The target is the proteolytic subunit of the ATP-dependent Clp protease from Bacteroidota.

Target sequence: MVTDNSAGSERAYDIYSLLLKERIIFLGESINETTAALVVAQLIYLNSVDTNQTINLYIQSPGGVVYSGMAIYDTMKMMKAPVATYAVGFTGSMATFLLSAGDKGMRYALPHATVHMHPTGGGSKGYTEDVRIATREQERLQTQIFYLMGKHTGHTWKEIEEFFLRDKYLNAQEAKEYGIVDEVMGDADDLVVLNNAELDIHLMTGNN

Starting antibody Fv, with each chain numbered sequentially: VH: EVQLVESGGGLVQPGGSLRLSCAASGFDFSKNSFHWVRQAPGKGLEWVASINLIFNTQYYADSVKGRFTISADTSKNTAYLQMNSLRAEDTAVYYCARTHGAIGLDYWGQGTLVTVSS VL: DIQMTQSPSSLSASVGDRVTITCRASQSIDDDLAWYQQKPGKAPKLLIYSNRRLLSGVPSRFSGSRSGTDFTLTISSLQPEDFATYYCQQYYNGIYTFGQGTKVEIK

Folding the sequences together gives this model.
Amino acid sequence: MVTDNSAGSERAYDIYSLLLKERIIFLGESINETTAALVVAQLIYLNSVDTNQTINLYIQSPGGVVYSGMAIYDTMKMMKAPVATYAVGFTGSMATFLLSAGDKGMRYALPHATVHMHPTGGGSKGYTEDVRIATREQERLQTQIFYLMGKHTGHTWKEIEEFFLRDKYLNAQEAKEYGIVDEVMGDADDLVVLNNAELDIHLMTGNN
Amino acid sequence: EVQLVESGGGLVQPGGSLRLSCAASGFDFSKNSFHWVRQAPGKGLEWVASINLIFNTQYYADSVKGRFTISADTSKNTAYLQMNSLRAEDTAVYYCARTHGAIGLDYWGQGTLVTVSS
Amino acid sequence: DIQMTQSPSSLSASVGDRVTITCRASQSIDDDLAWYQQKPGKAPKLLIYSNRRLLSGVPSRFSGSRSGTDFTLTISSLQPEDFATYYCQQYYNGIYTFGQGTKVEIK
């Protein structure tokens, strides 16, 4: 719990409530019905408060349930307010899809972020017809994700499919080169807090 | 300034071969997709082939599949179209164009004429 | 195979006229449509991408709109430099398909 004394009285907030006041949403968990409902609610709220100021979605997530990721995605695209995305730590699967879906020019990776593209996993159980129905739906959703990600990254959906099959790990600069993000936040000069003499800028971006 | 300059067009007999070049400058060649689009005399535009240099993937129109090969040499900032088993209907001005991001063909070369006749 | 049917094949107009050109896709292509202008002896120029977005430097008299699979290029007040052939082009699945073109001629 943290406190805020700005109005002349002390209030106790959890840290995420304070971040929300600054238009920051933190997706720091696997994507499921619960986490998606929270992010969706936060997006709707911030957009209702101010339709002109950027909503900042920080993403540290391995991905998760496709339906839940699509709920976040559709909500992001309905906002009047710009939605910026930030890759923090590790971002994979559906979370990488959401990272790429930020407003053009406002998709970021922090300097040491890892962006992971891997094939959708899964299996099906049940009677033969139940397995066939589930498999068709999974394929439909996967093609839809590849198509949308292709639009966001500037590649065809077949090219995106190929990359997902390769199970690739990208650093922040590679994520920019592949069109997943627009900018890498900071460089070696921005790492002064960590001791720039020992962490030389060449570990981050190859600054030449 | 972005520039694309085609070369290598000319007169060739049916069944012959020709290689077109597209020299690129003013941008990072290796981070782009390149396209060949042709236009027969007095006719409309027809997409022929593309190469994505980030993913190293190639795509072809059905009309040229198996006869044409698109490639690139990043050390020379040049894309190529190798045209084999040429036919009269391949006669056209061939344009090189690029795509960057989810934008259509935003830069085009001047075109090079290929004439296939006996 | 996505086909693009463009109409009319030609039209005559005067400077100052409002001109519309239509393009129909054989299936849904979302907003993945571009418009190009081509003058005789020259390469095409991109005008509009994503259905309605003007490329930087394109005059605001050009606009694009969509109704389902029907796309329209509009020139609100035709200028002398606008006499050219116009092409639509879809890029929905990474295979590029052009309409047959519309020639805009001086009346």

All structures and binding outcomes here come from computation, not measurement.

## Heavy 52 and 55

Q: In CDR-H2, heavy Asn52 hydrogen-bonds to target His155 and Glu159, while heavy Phe55 rests against those two plus Ile160, Phe163 and Tyr178. What follows from heavy Asn52→His with Phe55→Leu?

A: The pair is predicted to weaken binding greatly, and the mutant has no reliable placement on the target. Histidine may disrupt the hydrogen bonds and leucine may cover less surface, but their effects cannot be separated.

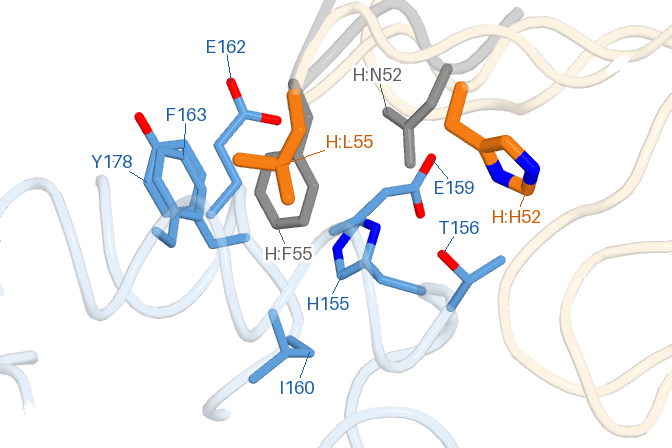
Heavy Asn52→His and Phe55→Leu overlaid on the starting pose near target His155, Glu159 and Phe163, with old side chains gray, new ones orange and target residues blue. Throughout, dashed lines are the polar contacts of just the one model drawn; only those that persist from model to model count as bonds in the text.

## Heavy 55

Q: Suppose only that broadly packed ring changes. How does heavy Phe55→Asp fare?

A: It is predicted to be severely damaging, and no dependable pose emerges. Aspartate probably both forfeits the hydrophobic packing and repels target Glu159.

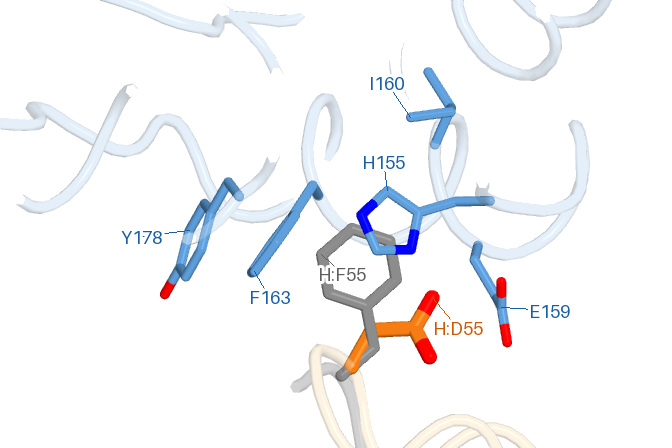
Heavy Phe55→Asp overlaid on the starting pose beside target Glu159, Ile160, Phe163 and Tyr178.

## Light 30 and 32

Q: In CDR-L1, light Asp30 forms a salt bridge with target Lys151, and light Asp32 hydrogen-bonds to target Tyr147. What about light Asp30→Leu with Asp32→Glu?

A: This mutant is predicted to weaken binding, and its position is uncertain. Leucine cannot keep the salt bridge, and the longer glutamate may fit poorly; either could be responsible.

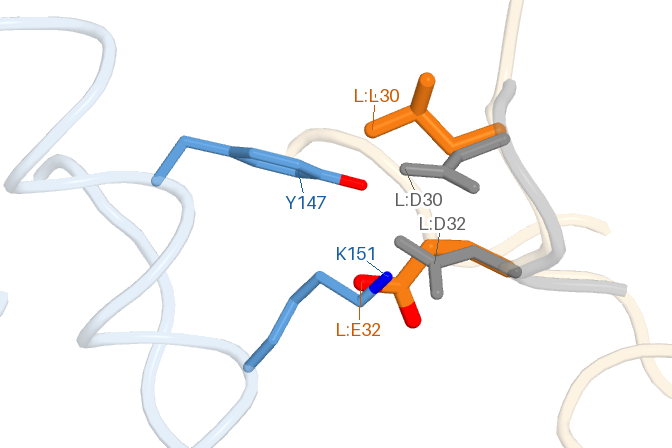
Light Asp30→Leu and Asp32→Glu overlaid on the starting pose near target Tyr147 and Lys151.

## Heavy 52 and light 32

Q: Heavy Asn52→Ser shortens a partner of target His155 and Glu159, and light Asp32→Leu replaces a partner of target Tyr147. What do they do together?

A: Binding is predicted to weaken sharply, with no trustworthy pose. Serine may fall short of asparagine's partners, and leucine's side chain cannot hydrogen-bond, though neither mutation is tested alone.

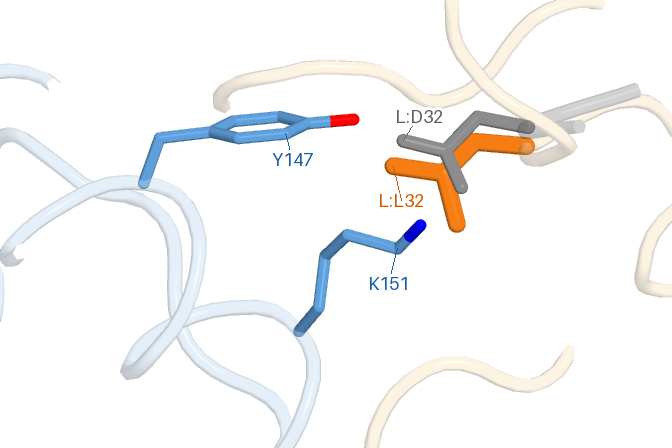
Light Asp32→Leu overlaid on the starting pose near target Tyr147 and Lys151.

## Light 94

Q: Light Gly94, in CDR-L3, only grazes target Thr156. What is the effect of light Gly94→Pro?

A: Proline is predicted to be damaging, leaving the complex poorly defined. So faint a contact does not explain this; perhaps the loop needs a backbone shape that proline forbids.

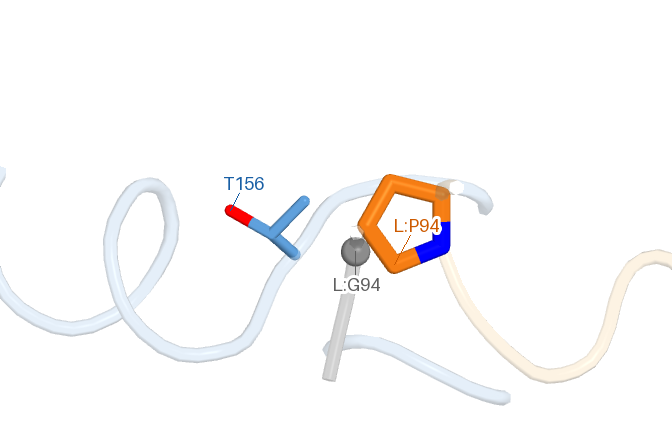
Light Gly94→Pro near target Thr156.

## Heavy 55 and light 92

Q: Heavy Phe55 lies on the target patch around Phe163, and light Tyr92 leans on target Tyr147. How do heavy Phe55→Trp and light Tyr92→Asn change things?

A: Together they are predicted to weaken binding considerably, and no convincing arrangement is found. Tryptophan may be too bulky for the patch, although the loss of the light-chain ring could contribute.

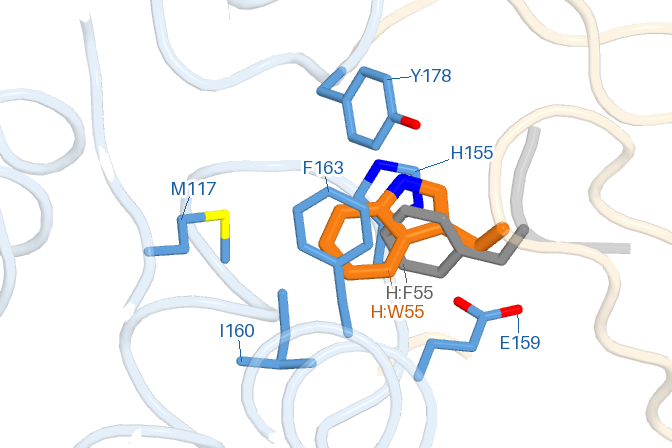
Heavy Phe55→Trp among target His155, Glu159, Ile160, Phe163 and Tyr178.

## Light 32

Q: The starting design is still the current lead, with light Asp32 hydrogen-bonded to target Tyr147. What does light Asp32→Ser do?

A: It is predicted to strengthen binding, and this mutant becomes the current lead. Ser32 makes no consistent target contact, but light Asp30 now packs against target Lys151, while heavy Ile54 loses touch with target His155. The contacts leave the gain unclear; a smaller side chain may let its neighbors settle.

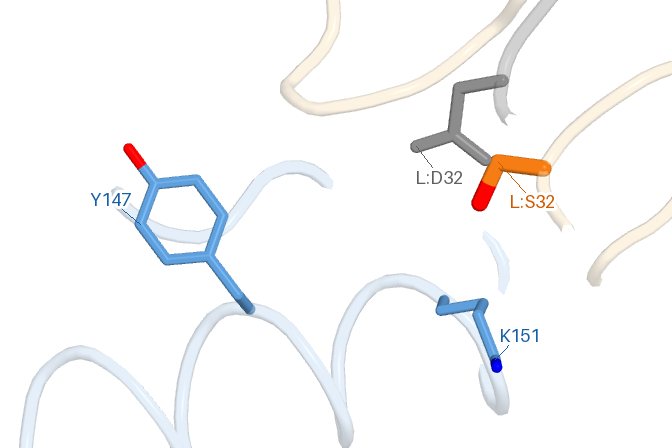
Light Asp32→Ser near target Tyr147 and Lys151.

## Light 53

Q: Light Arg53, in CDR-L2, lies against target Lys104. What happens with light Arg53→Tyr?

A: The mutation is predicted to be advantageous and is carried forward. Tyrosine also packs on Lys104, probably offering the lysine's hydrocarbon stem a flat surface without a second positive charge.

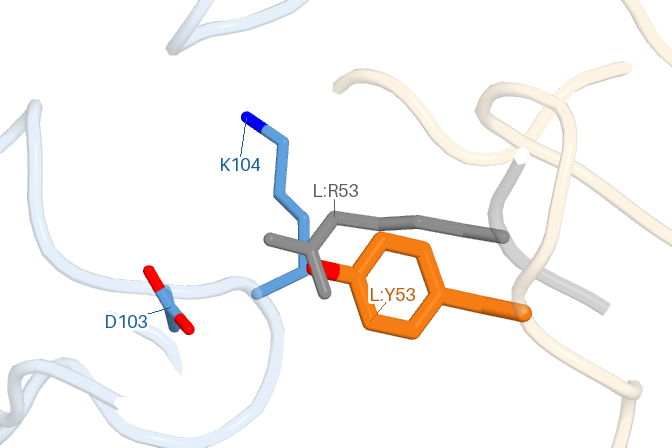
Light Arg53→Tyr beside target Asp103 and Lys104.

## Heavy 102 and light 92

Q: Heavy Ala102, in CDR-H3, brushes target Lys104 and the stretch from Lys151 to Gly154. Light Tyr92 by now has no stable contact. What comes of heavy Ala102→Pro with light Tyr92→Glu?

A: The combination is predicted to strengthen binding, and both mutations join the current lead. Pro102 nestles against target Lys104 and His152. Glu92 packs on and hydrogen-bonds to target Tyr147, and forms a salt bridge with Lys151. Elsewhere, heavy Tyr59 gains a hydrogen bond to target Glu159, and light Arg52 a salt bridge with target Asp103. Closer packing and charge pairing are both plausible causes.

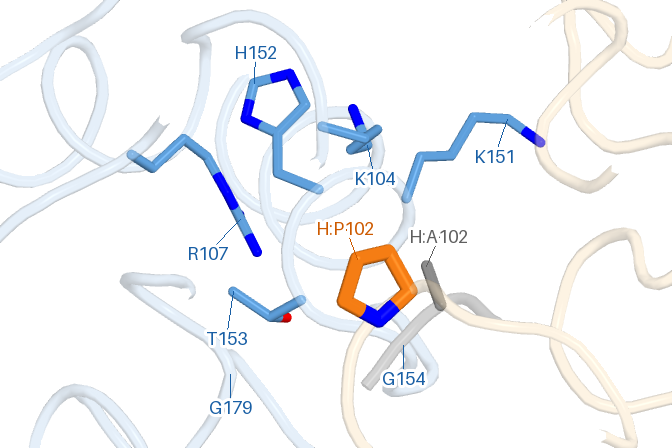
Heavy Ala102→Pro near target Lys104, Lys151, His152 and Thr153.

## Light 53 again

Q: Light Tyr53 now rests on target Asp103 and Lys104. In this setting, what does light Tyr53→Arg do?

A: A large weakening of binding is predicted, so tyrosine stays. Arginine hydrogen-bonds to the backbone of Lys104 but loses the ring's packing. That loss, along with positive charge beside the lysine, likely outweighs the new bond.

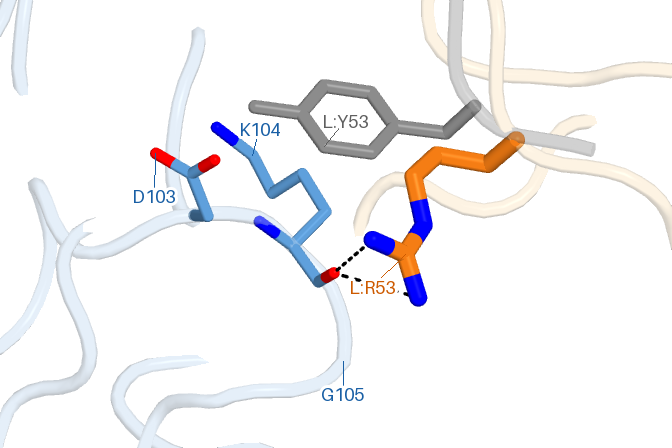
Light Tyr53→Arg near target Asp103, Lys104 and Gly105.

## Heavy 31 and 102

Q: Heavy Lys31, in CDR-H1, packs against target Glu177, and heavy Pro102 against target Lys104 and His152. What about heavy Lys31→Tyr with Pro102→Ala?

A: The pair is predicted to be tolerated, with no clear difference, and the current lead stands. Tyr31 keeps the Glu177 contact, while Ala102 returns to skimming the surface. Either proline adds little, which would point to light Glu92 for the earlier gain, or tyrosine offsets its loss.

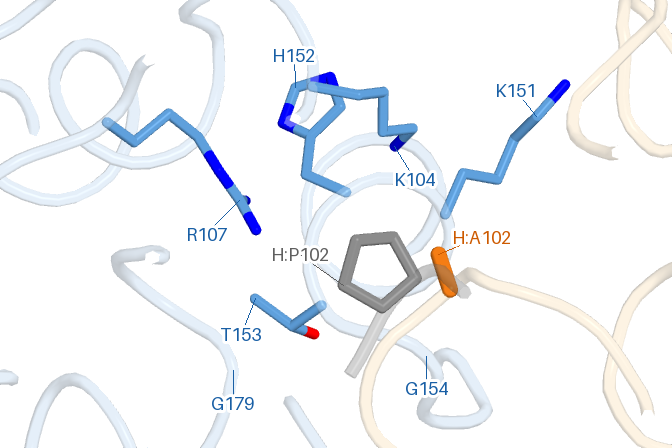
Heavy Pro102→Ala near target Lys104, Lys151, His152 and Thr153.

## Heavy 54

Q: Heavy Ile54 sits against target Tyr178. How does heavy Ile54→Asp fare?

A: Aspartate is predicted to be highly damaging, and the mutant cannot be placed with any certainty. It probably gives up a hydrophobic contact while bringing negative charge near target Glu177.

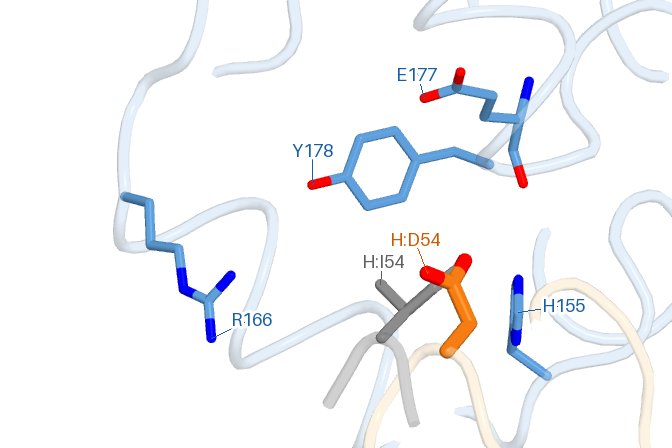
Heavy Ile54→Asp near target His155, Glu177 and Tyr178.

## Light 52 and 93

Q: Light Arg52 forms a salt bridge with target Asp103, and light Asn93 only just reaches target Thr156 and Trp157. What follows from light Arg52→Lys with Asn93→Glu?

A: These mutations are predicted to be advantageous, and both are kept. Lys52 scarcely meets Asp103, but Glu93 packs against target Tyr147, Thr156 and Trp157 and hydrogen-bonds to the Trp157 backbone. Glutamate's longer reach is the likelier cause, though it is not tested alone.

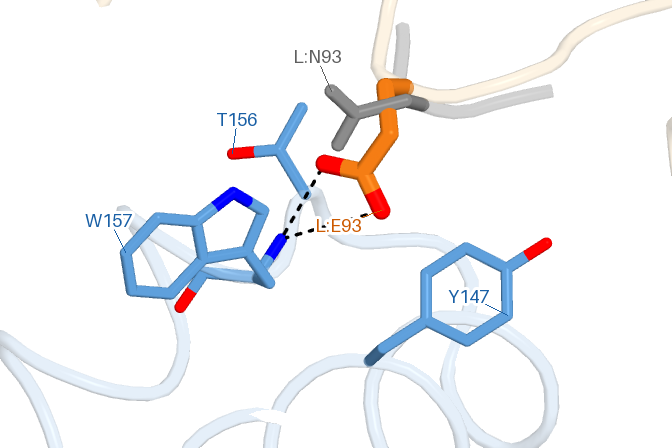
Light Asn93→Glu beside target Tyr147, Thr156 and Trp157.

## Light 50

Q: Light Ser50 makes glancing contact with target Lys104. What does light Ser50→Glu do?

A: Predicted binding is essentially unchanged, so serine remains. Glu50 packs on Lys104 and forms a salt bridge with it, but the cost of stripping water from both charges may cancel the benefit.

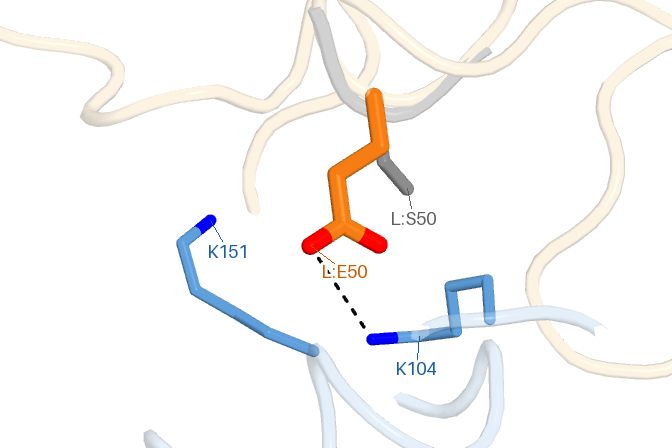
Light Ser50→Glu near target Lys104 and Lys151.

## What the predictions favor

The best design carries heavy Ala102→Pro and light Asp32→Ser, Arg52→Lys, Arg53→Tyr, Tyr92→Glu and Asn93→Glu. It is predicted to bind much more strongly than the starting design, with a well-defined modelled interface.

Its sequence: VH: EVQLVESGGGLVQPGGSLRLSCAASGFDFSKNSFHWVRQAPGKGLEWVASINLIFNTQYYADSVKGRFTISADTSKNTAYLQMNSLRAEDTAVYYCARTHGPIGLDYWGQGTLVTVSS VL: DIQMTQSPSSLSASVGDRVTITCRASQSIDDSLAWYQQKPGKAPKLLIYSNKYLLSGVPSRFSGSRSGTDFTLTISSLQPEDFATYYCQQYEEGIYTFGQGTKVEIK

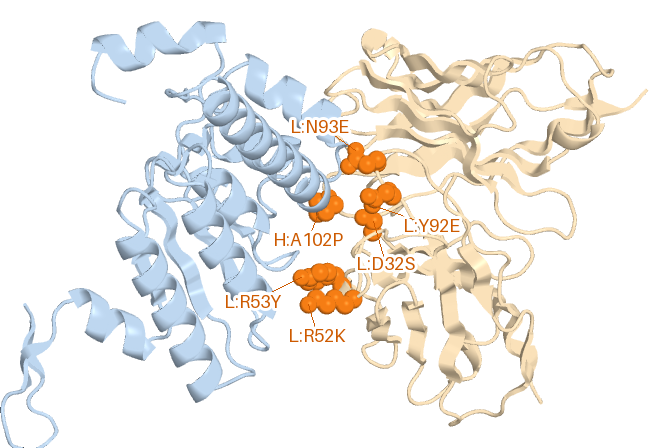
The whole final complex, with the target pale blue, the binder pale orange and side chains that differ from the start as orange spheres.

On the heavy chain, the predictions favor keeping CDR-H2 intact: hydrophobic Ile54 against target Tyr178, aromatic Phe55 against target His155, Glu159 and Phe163, and polar Asn52, Thr57 and Tyr59 hydrogen-bonding to Glu159. Heavy Pro102 packs against target Lys104, His152 and Thr153, though its own contribution is uncertain.

On the light chain, they favor tyrosine at 53 against target Asp103 and Lys104, and a small polar serine at 32, which in the best design hydrogen-bonds to target Lys151. The preferred mutants also carry glutamates at light 92 and 93, the first engaging target Tyr147 and Lys151, the second reaching the backbone of target Trp157.

They argue against aspartate at heavy 54 or 55, arginine at light 53 and proline at light 94. An extra salt bridge, as at light 50, need not improve predicted binding.